# A nanobody against ubiquinol-cytochrome c reductase subunit 7

The starting design was a nanobody that lay across a mostly helical surface of ubiquinol-cytochrome c reductase subunit 7, a component of respiratory complex III.

Target sequence: MSRLADFCQKVPGLRGFYNFLARVHLRGVEKELRKYGLRYDDLLNEQDPDVKQAIEMLPEHEKQLRAKRFIRAFDLSMKKTQLPEEIAQKEDIWNPYLRSRIQLIRRERHRNETYK

Starting nanobody: QLQLQESGPGLVKPSETLSLTCTVSGGSSDPYLYLDGWIRQPPGKGLEWIGHISYSGTTYYNPSLENRVTISVDTSKNQFSLKLSSVTAADTAVYYCARLEFILFYGEMFDYRGQGTLVTVSS

In silico complex, binder last:
């Protein structure tokens, strides 16, 4: 779908409509993640070496909190329940705790490959 | 349509290892996340989380069981397994395998659970 997205970004009007649909979709993603107490960065593909490295770089406390979010999500799913609204609203869904580290890892790899 | 089915012995002797396999069939999506795991329900009690494994191989175990439990994946057979060592009568329960997955395109979490299998620990 990136080619359709790229085309929509080049055409006035279509760019606005595509961006609107993307916001609606992400709002739906946020709502779903909040039910399970998960963050967007929790869902990043761990088979990607940069994601795996970023997870390994986390402070131990943050690794433990991440693990607890997965345990909680699995438990809620199996019991067919959702987080209470009060708790769910406190979750920082869009916190880029892995994406920020991934960006640093990729910049460093590019620097090393460029100056070898 | 994704389906999960437990298999393994229904009777295990005390001190031996309980071994169950979950076979995953169906499915058609590339989820960003899936967690495969095991839960159990002892007679007359609530559901107890045993542990789970992500498709990247990272495992998480219930601290009360962590010295006795191993969860592993065989991607070539679309299976994941549970081994619980040194069992006692307290480990008698209905065991369920389960999967939680997220598919970004739909923006939805999907959960799947097997039918459950009773494992009795008895002499």
């Amino acid at each position: 779908m990136s080619r359709l997205a790229d085309f929509c970004q080049k055409v006035p009007g279509l760019r606005g409509f595509y961006n609107f649909l993307a916001r609606v979709h992400l709002r739906g993603v946020e709502k779903e993640l909040r039910k399970y107490g998960l963050r967007y960065d929790d869902l990043l593909n761990e088979q990607d070496p940069d994601v795996k490295q970023a997870i390994e770089m986390l402070p131990e406390h943050e690794k433990q909190l991440r693990a607890k979010r997965f345990i909680r999500a699995f438990d809620l799913s199996m019991k067919k329940t959702q987080l209470p609204e009060e708790i769910a609203q406190k979750e920082d869904i869009w916190n880029p705790y892995l994406r920020s580290r991934i960006q640093l890892i990729r910049r460093e790899r590019h620097r090393n490959e460029t100056y070898k | 349509q994704l389906q999960l089915q437990e298999s393994g012995p229904g009777l295990v002797k005390p001190s031996e290892t309980l071994s169950l396999t979950c076979t995953v069939s169906g499915g058609s999506s590339d989820p960003y996340l899936y967690l495969d795991g095991w839960i159990r329900q002892p007679p007359g009690k609530g559901l107890e989380w045993i542990g789970h494994i992500s498709y990247s191989g990272t495992t998480y175990y219930n601290p009360s069981l962590e010295n006795r439990v191993t969860i592993s994946v065989d991607t070539s057979k679309n299976q994941f397994s549970l081994k619980l060592s040194s069992v006692t009568a307290a480990d008698t329960a209905v065991y369920y395998c389960a999967r939680l997955e997220f598919i970004l395109f739909y923006g939805e979490m999907f959960d799947y659970r097997g039918q459950g299998t009773l494992v009795t620990v008895s002499s």

All structures and binding outcomes here were computed, and none was measured. Numbering runs sequentially along each chain and follows no antibody scheme.

The nanobody's L35, I39, W49, H52, A98 and L100 covered a hydrophobic patch around target F70, I71, F74 and M78. CDR2 reached the target's N45–Q47 loop. In CDR3, F102 rested against target V29 and L43, while backbone hydrogen bonds linked L104 and M109 to target H25 and E32.

## H52Y/A98M/F102I

The predicted effect of H52Y/A98M/F102I was strongly negative. H52 and A98 had both met target F74, and F102 had bridged target V29 and L43. Enlarging the first two may have crowded the helix, but the variant could not be placed reliably, and no single swap could be blamed.

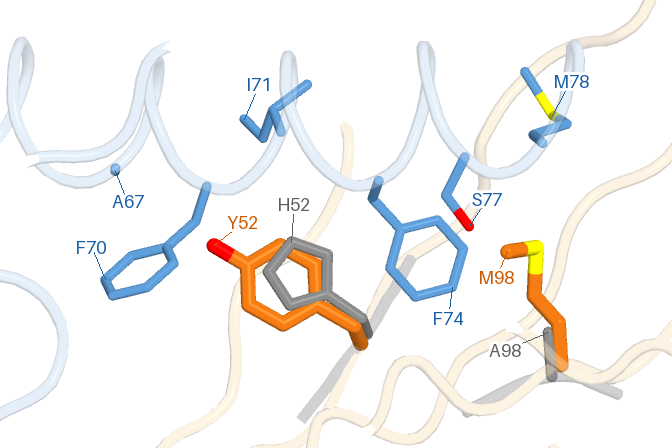
H52Y and A98M near target F70, I71, F74 and M78, with old side chains gray, new ones orange and target residues blue. In every panel, a dashed line is a polar contact in that particular model; some don't hold up in repeat predictions, and the text doesn't count them.

## G37K

G37K was predicted to bind far more weakly than the starting design. This CDR1 glycine had only grazed target F74. No dependable pose emerged, although burying a charge beside a hydrophobic patch is a plausible cost.

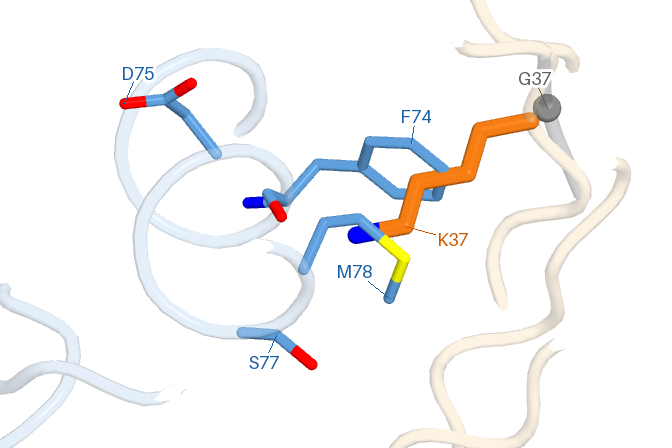
G37K laid onto the earlier pose, beside target F74, D75, S77 and M78.

## Y55N

With Y55N the modelled interaction got stronger, and this variant became the current lead. The CDR2 tyrosine had hydrogen-bonded to target N45 and leaned on target Q47, which asparagine only brushed. Binder Y32 gained contact with target L43, so the benefit may have been indirect.

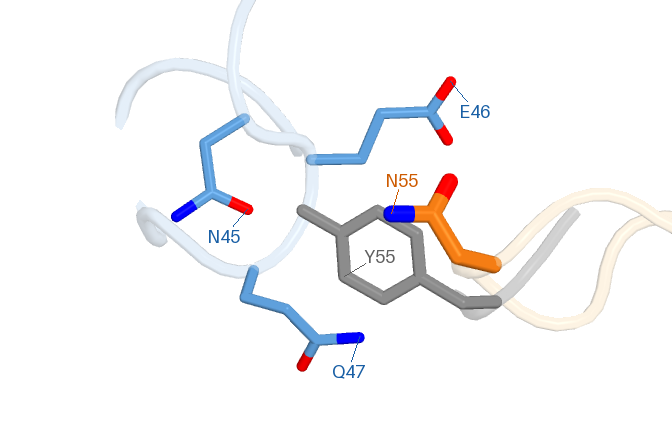
Y55N beside target N45, E46 and Q47.

## Y106I/E108K

Y106I/E108K left predicted binding about level with the current lead and was not kept. Either residue at 106 hardly reached target H25. K108 settled against target E32, but the complementary charge brought no net gain in this pairing.

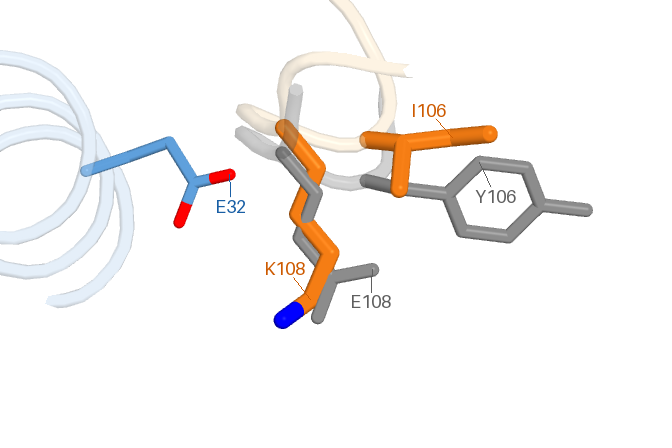
E108K and Y106I, shown with target E32.

## H52M/F102D

H52M/F102D was predicted to diminish binding sharply. Methionine preserved the contacts with target F70, I71 and F74, whereas aspartate lost target V29 and scarcely met target L43. CDR3's backbone hydrogen bonds to target H25 and E32 also disappeared. A charge in a hydrophobic site was the likelier cause, though it was not tested alone.

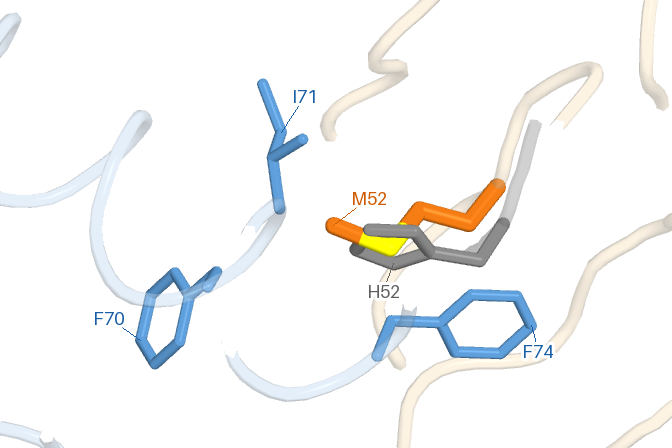
H52M against target F70, I71 and F74.

## D111N

The predicted effect of D111N was neutral, and the lead kept its aspartate. Asparagine gave up a salt bridge to target K80 and a hydrogen bond to target S77. These may have added little, since polar groups must shed water to pair.

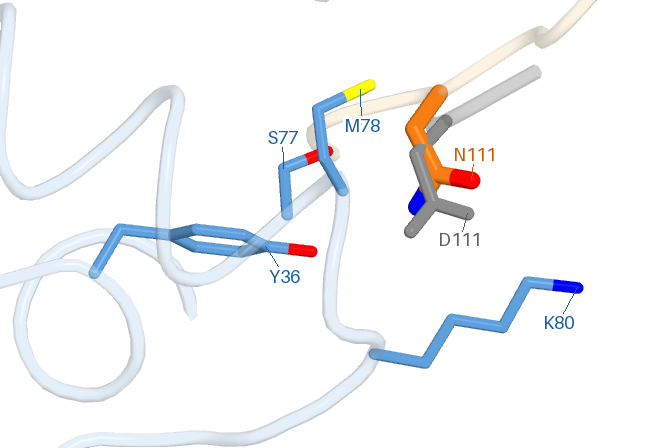
D111N among target Y36, S77, M78 and K80.

## N55S/L104Y

The modelled interaction got much weaker with N55S/L104Y. Serine, like asparagine, stayed at the fringe of target Q47. Y104 exchanged the backbone bond to target H25 for a hydrogen bond to target Y40 and packing around target L43. Other CDR3 contacts, with target V29, E32 and S77, were lost, suggesting that the loop had shifted.

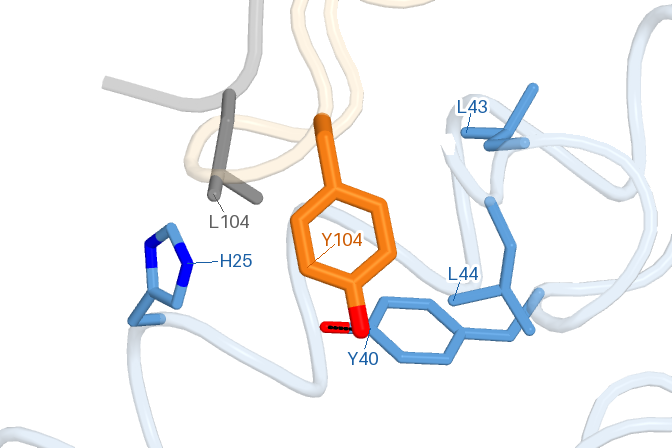
L104Y with target H25, Y40, L43 and L44.

## F105E

F105E alone had a strongly negative predicted effect. The backbone hydrogen bond from this position to target H25 gave way to a glancing contact. A side chain can influence where its backbone lies, and glutamate may have unsettled the loop.

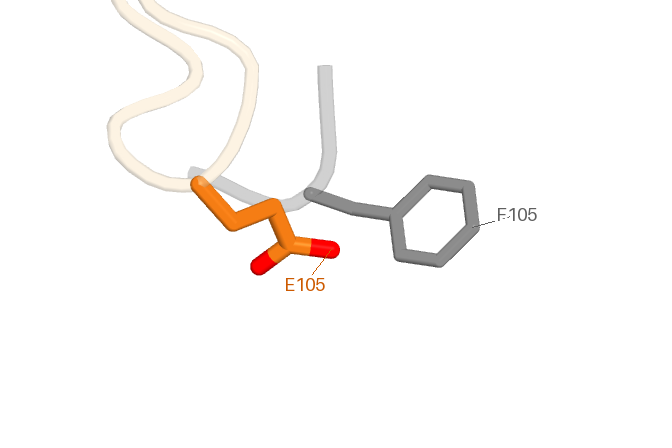
F105E, with the old binder laid onto the new pose and no target residue near enough to draw.

## Y60I/F105Y/G107Y

Y60I/F105Y/G107Y was predicted to bind much more weakly. Y60 had covered target A67, F70 and I71, F105 had bonded to target H25, and G107 had skirted target G28 and V29. Tyrosine may have been too bulky at 107, but without a trustworthy pose the cause stayed open.

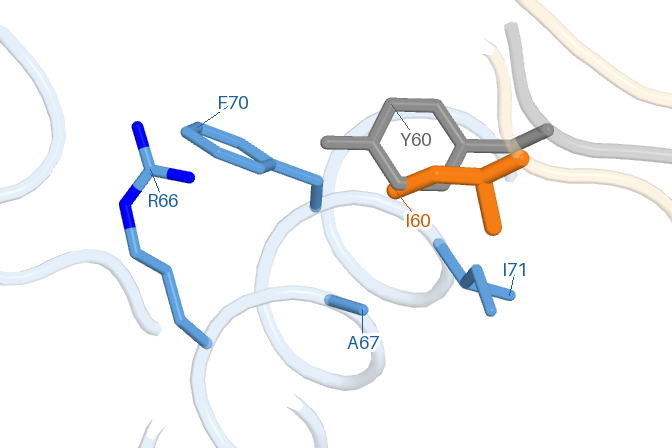
Y60I near target R66, A67, F70 and I71.

## Y106R/G107P

Predicted binding also fell steeply with Y106R/G107P. Both original residues had made only light contact around target H25, and the variant's placement was uncertain. Proline may have ruled out a backbone shape that glycine allowed, although the arginine could also have contributed.

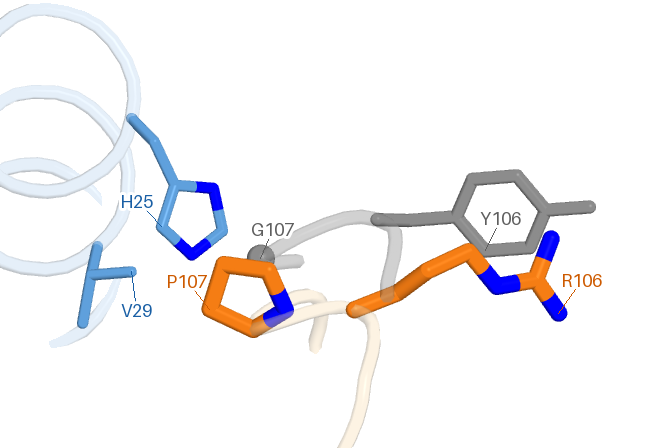
G107P and Y106R near target H25 and V29.

## Y32K

Y32K made no appreciable difference to the modelled interaction and was dropped. The CDR1 tyrosine had rested on target L43 and L44, while lysine merely skimmed target N45. That aromatic packing appeared dispensable.

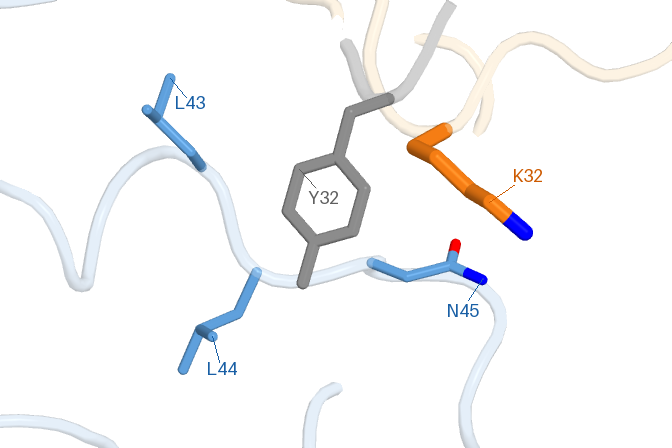
Y32K beside target L43, L44 and N45.

## G37W/E108R

G37W/E108R was predicted to boost binding and became the current lead, retaining N55. Tryptophan reached target F70, I71 and F74, taking over some contacts from binder L35 and H52. Its ring plausibly suited this hydrophobic space where lysine had not. R108 replaced a like-charge pairing with a salt bridge to target E32, so either swap could have helped.

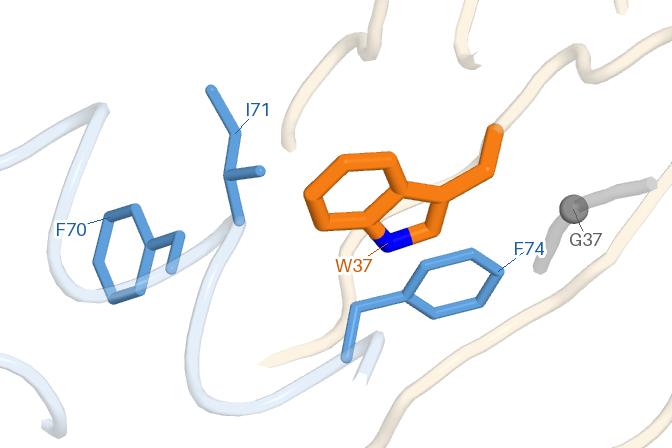
G37W against target F70, I71 and F74.

## N55Q/R108K

With N55Q/R108K, predicted binding held steady, and the lead stood. Glutamine maintained the packing on target Q47, and lysine stayed against target E32 without the salt bridge. Some contacts with target F70 and I71 lapsed elsewhere at no evident net cost.

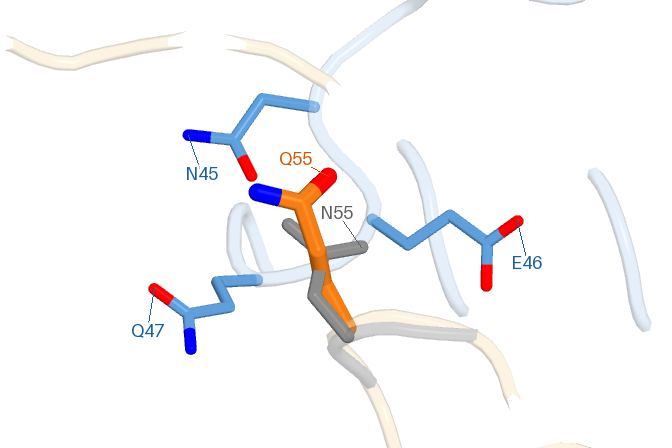
N55Q beside target N45, E46 and Q47.

## Y32Q/Y60V/L100K

Y32Q/Y60V/L100K made the modelled interaction far weaker. Y32 had been peripheral, but Y60 had lain on target A67 and I71, and L100 on target A73 and F74. No reliable pose was obtained; shrinking one packing residue and charging another may both have hurt.

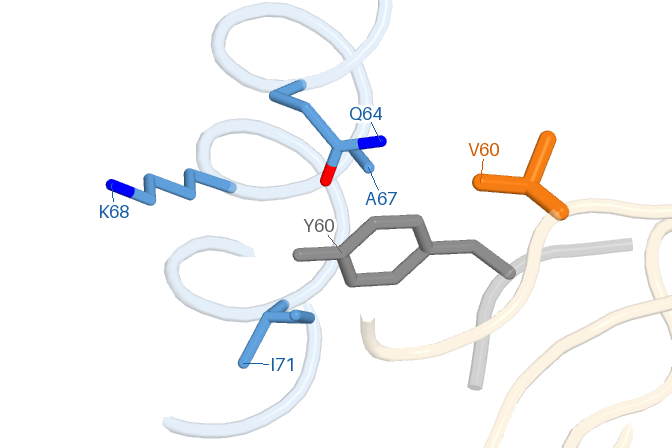
Y60V near target Q64, A67, K68 and I71.

## W37G/N55S/L104Y

W37G/N55S/L104Y was predicted to bind about as well as the current lead and was not adopted. With tryptophan gone, binder L35 and H52 regained target F74 and I71. S55 made a backbone hydrogen bond with target Q47, and Y104 kept the one with target H25.

This variant differed from the earlier N55S/L104Y variant only in having R108 instead of E108. Arginine therefore improved predicted binding in this background, perhaps by holding CDR3 in place.

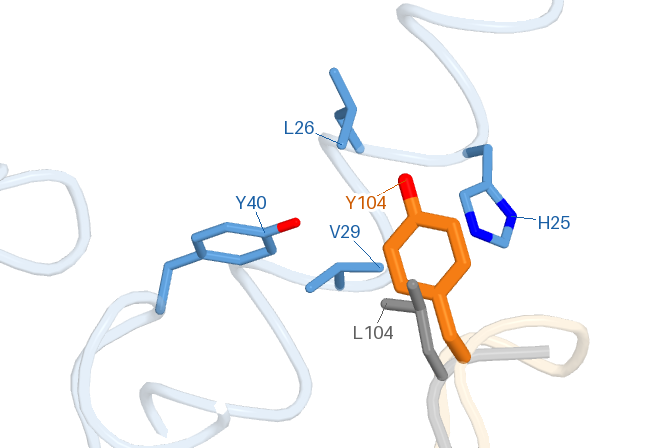
L104Y with target H25, L26, V29 and Y40.

## N55Q/L100F/L104Y

N55Q/L100F/L104Y was predicted to bind more tightly, and all three swaps entered the current lead. Q55 added a hydrogen bond to target N45. F100 kept target A73 and F74 and extended to target S77, while Y104 lay against target H25 with its backbone bond intact. The larger side chains apparently improved the fit, though their shares could not be separated.

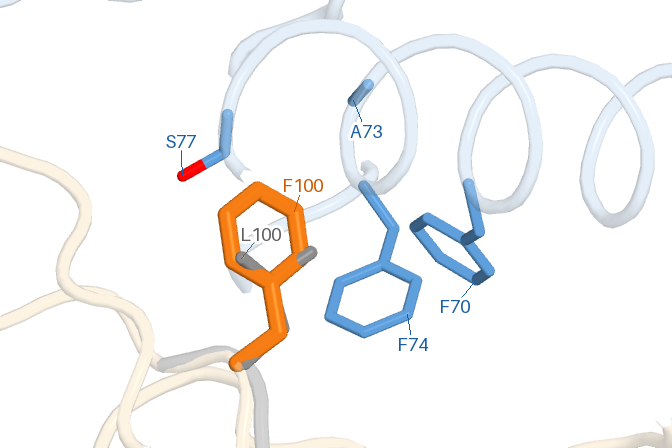
L100F against target F70, A73, F74 and S77.

## H52M/G107D

The predicted effect of H52M/G107D was negative. M52 met target F70, and D107 hydrogen-bonded to target H25 and pressed on target V29. However, the backbone bonds from binder Y104 to target H25 and from binder L33 to target L43 were lost, which may have outweighed the new contacts.

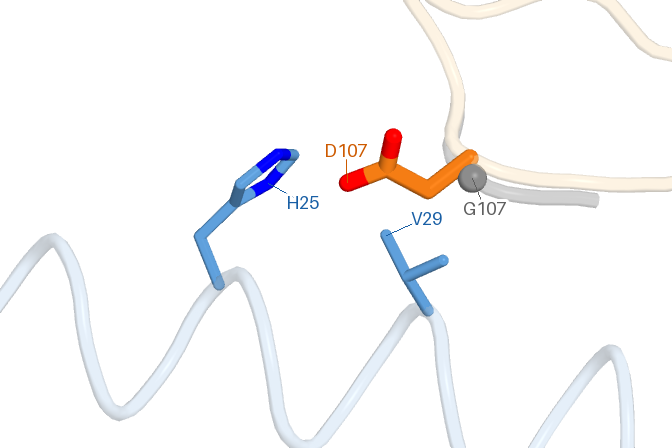
G107D beside target H25 and V29.

## The final design

The best design carried G37W/Y55Q/L100F/L104Y/E108R. It was predicted to bind far more tightly than the start, and its interface was modelled with confidence.

Final nanobody: QLQLQESGPGLVKPSETLSLTCTVSGGSSDPYLYLDWWIRQPPGKGLEWIGHISQSGTTYYNPSLENRVTISVDTSKNQFSLKLSSVTAADTAVYYCARFEFIYFYGRMFDYRGQGTLVTVSS

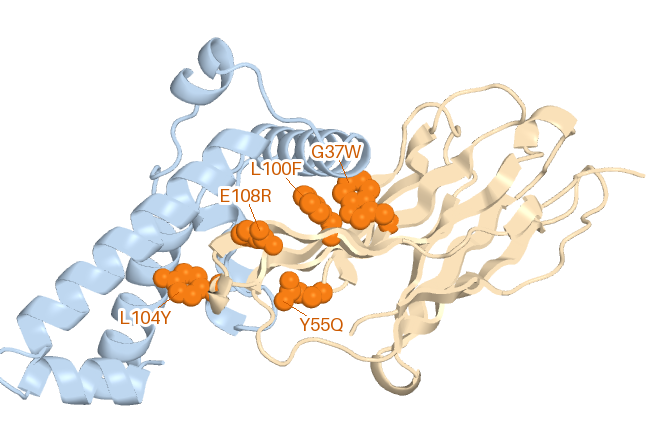
The final complex, with the target pale blue, the binder pale orange and side chains changed from the start as orange spheres.

## What this target wants from a binder

The predictions favored hydrophobic cover for target F70, I71, A73 and F74, supplied by binder W37 and F100 alongside L35, I39, W49 and Y60. Glycine remained workable at 37, but variants with lysine at 37 or 100 fared badly.

Along the target's H25–E32 helix, they favored phenylalanine at binder 102, arginine at 108 and intact backbone hydrogen bonds from 104 and 109. Tyrosine suited 104 in the variants carrying R108. At the target's N45–Q47 loop, an amide side chain served well at binder 55.

The changes to avoid, by these predictions, were charges facing hydrophobic patches and disturbance of the CDR3 tip, as with F105E. Every variant that replaced binder H52, F102 or G107 also lost ground, though always in company with other swaps.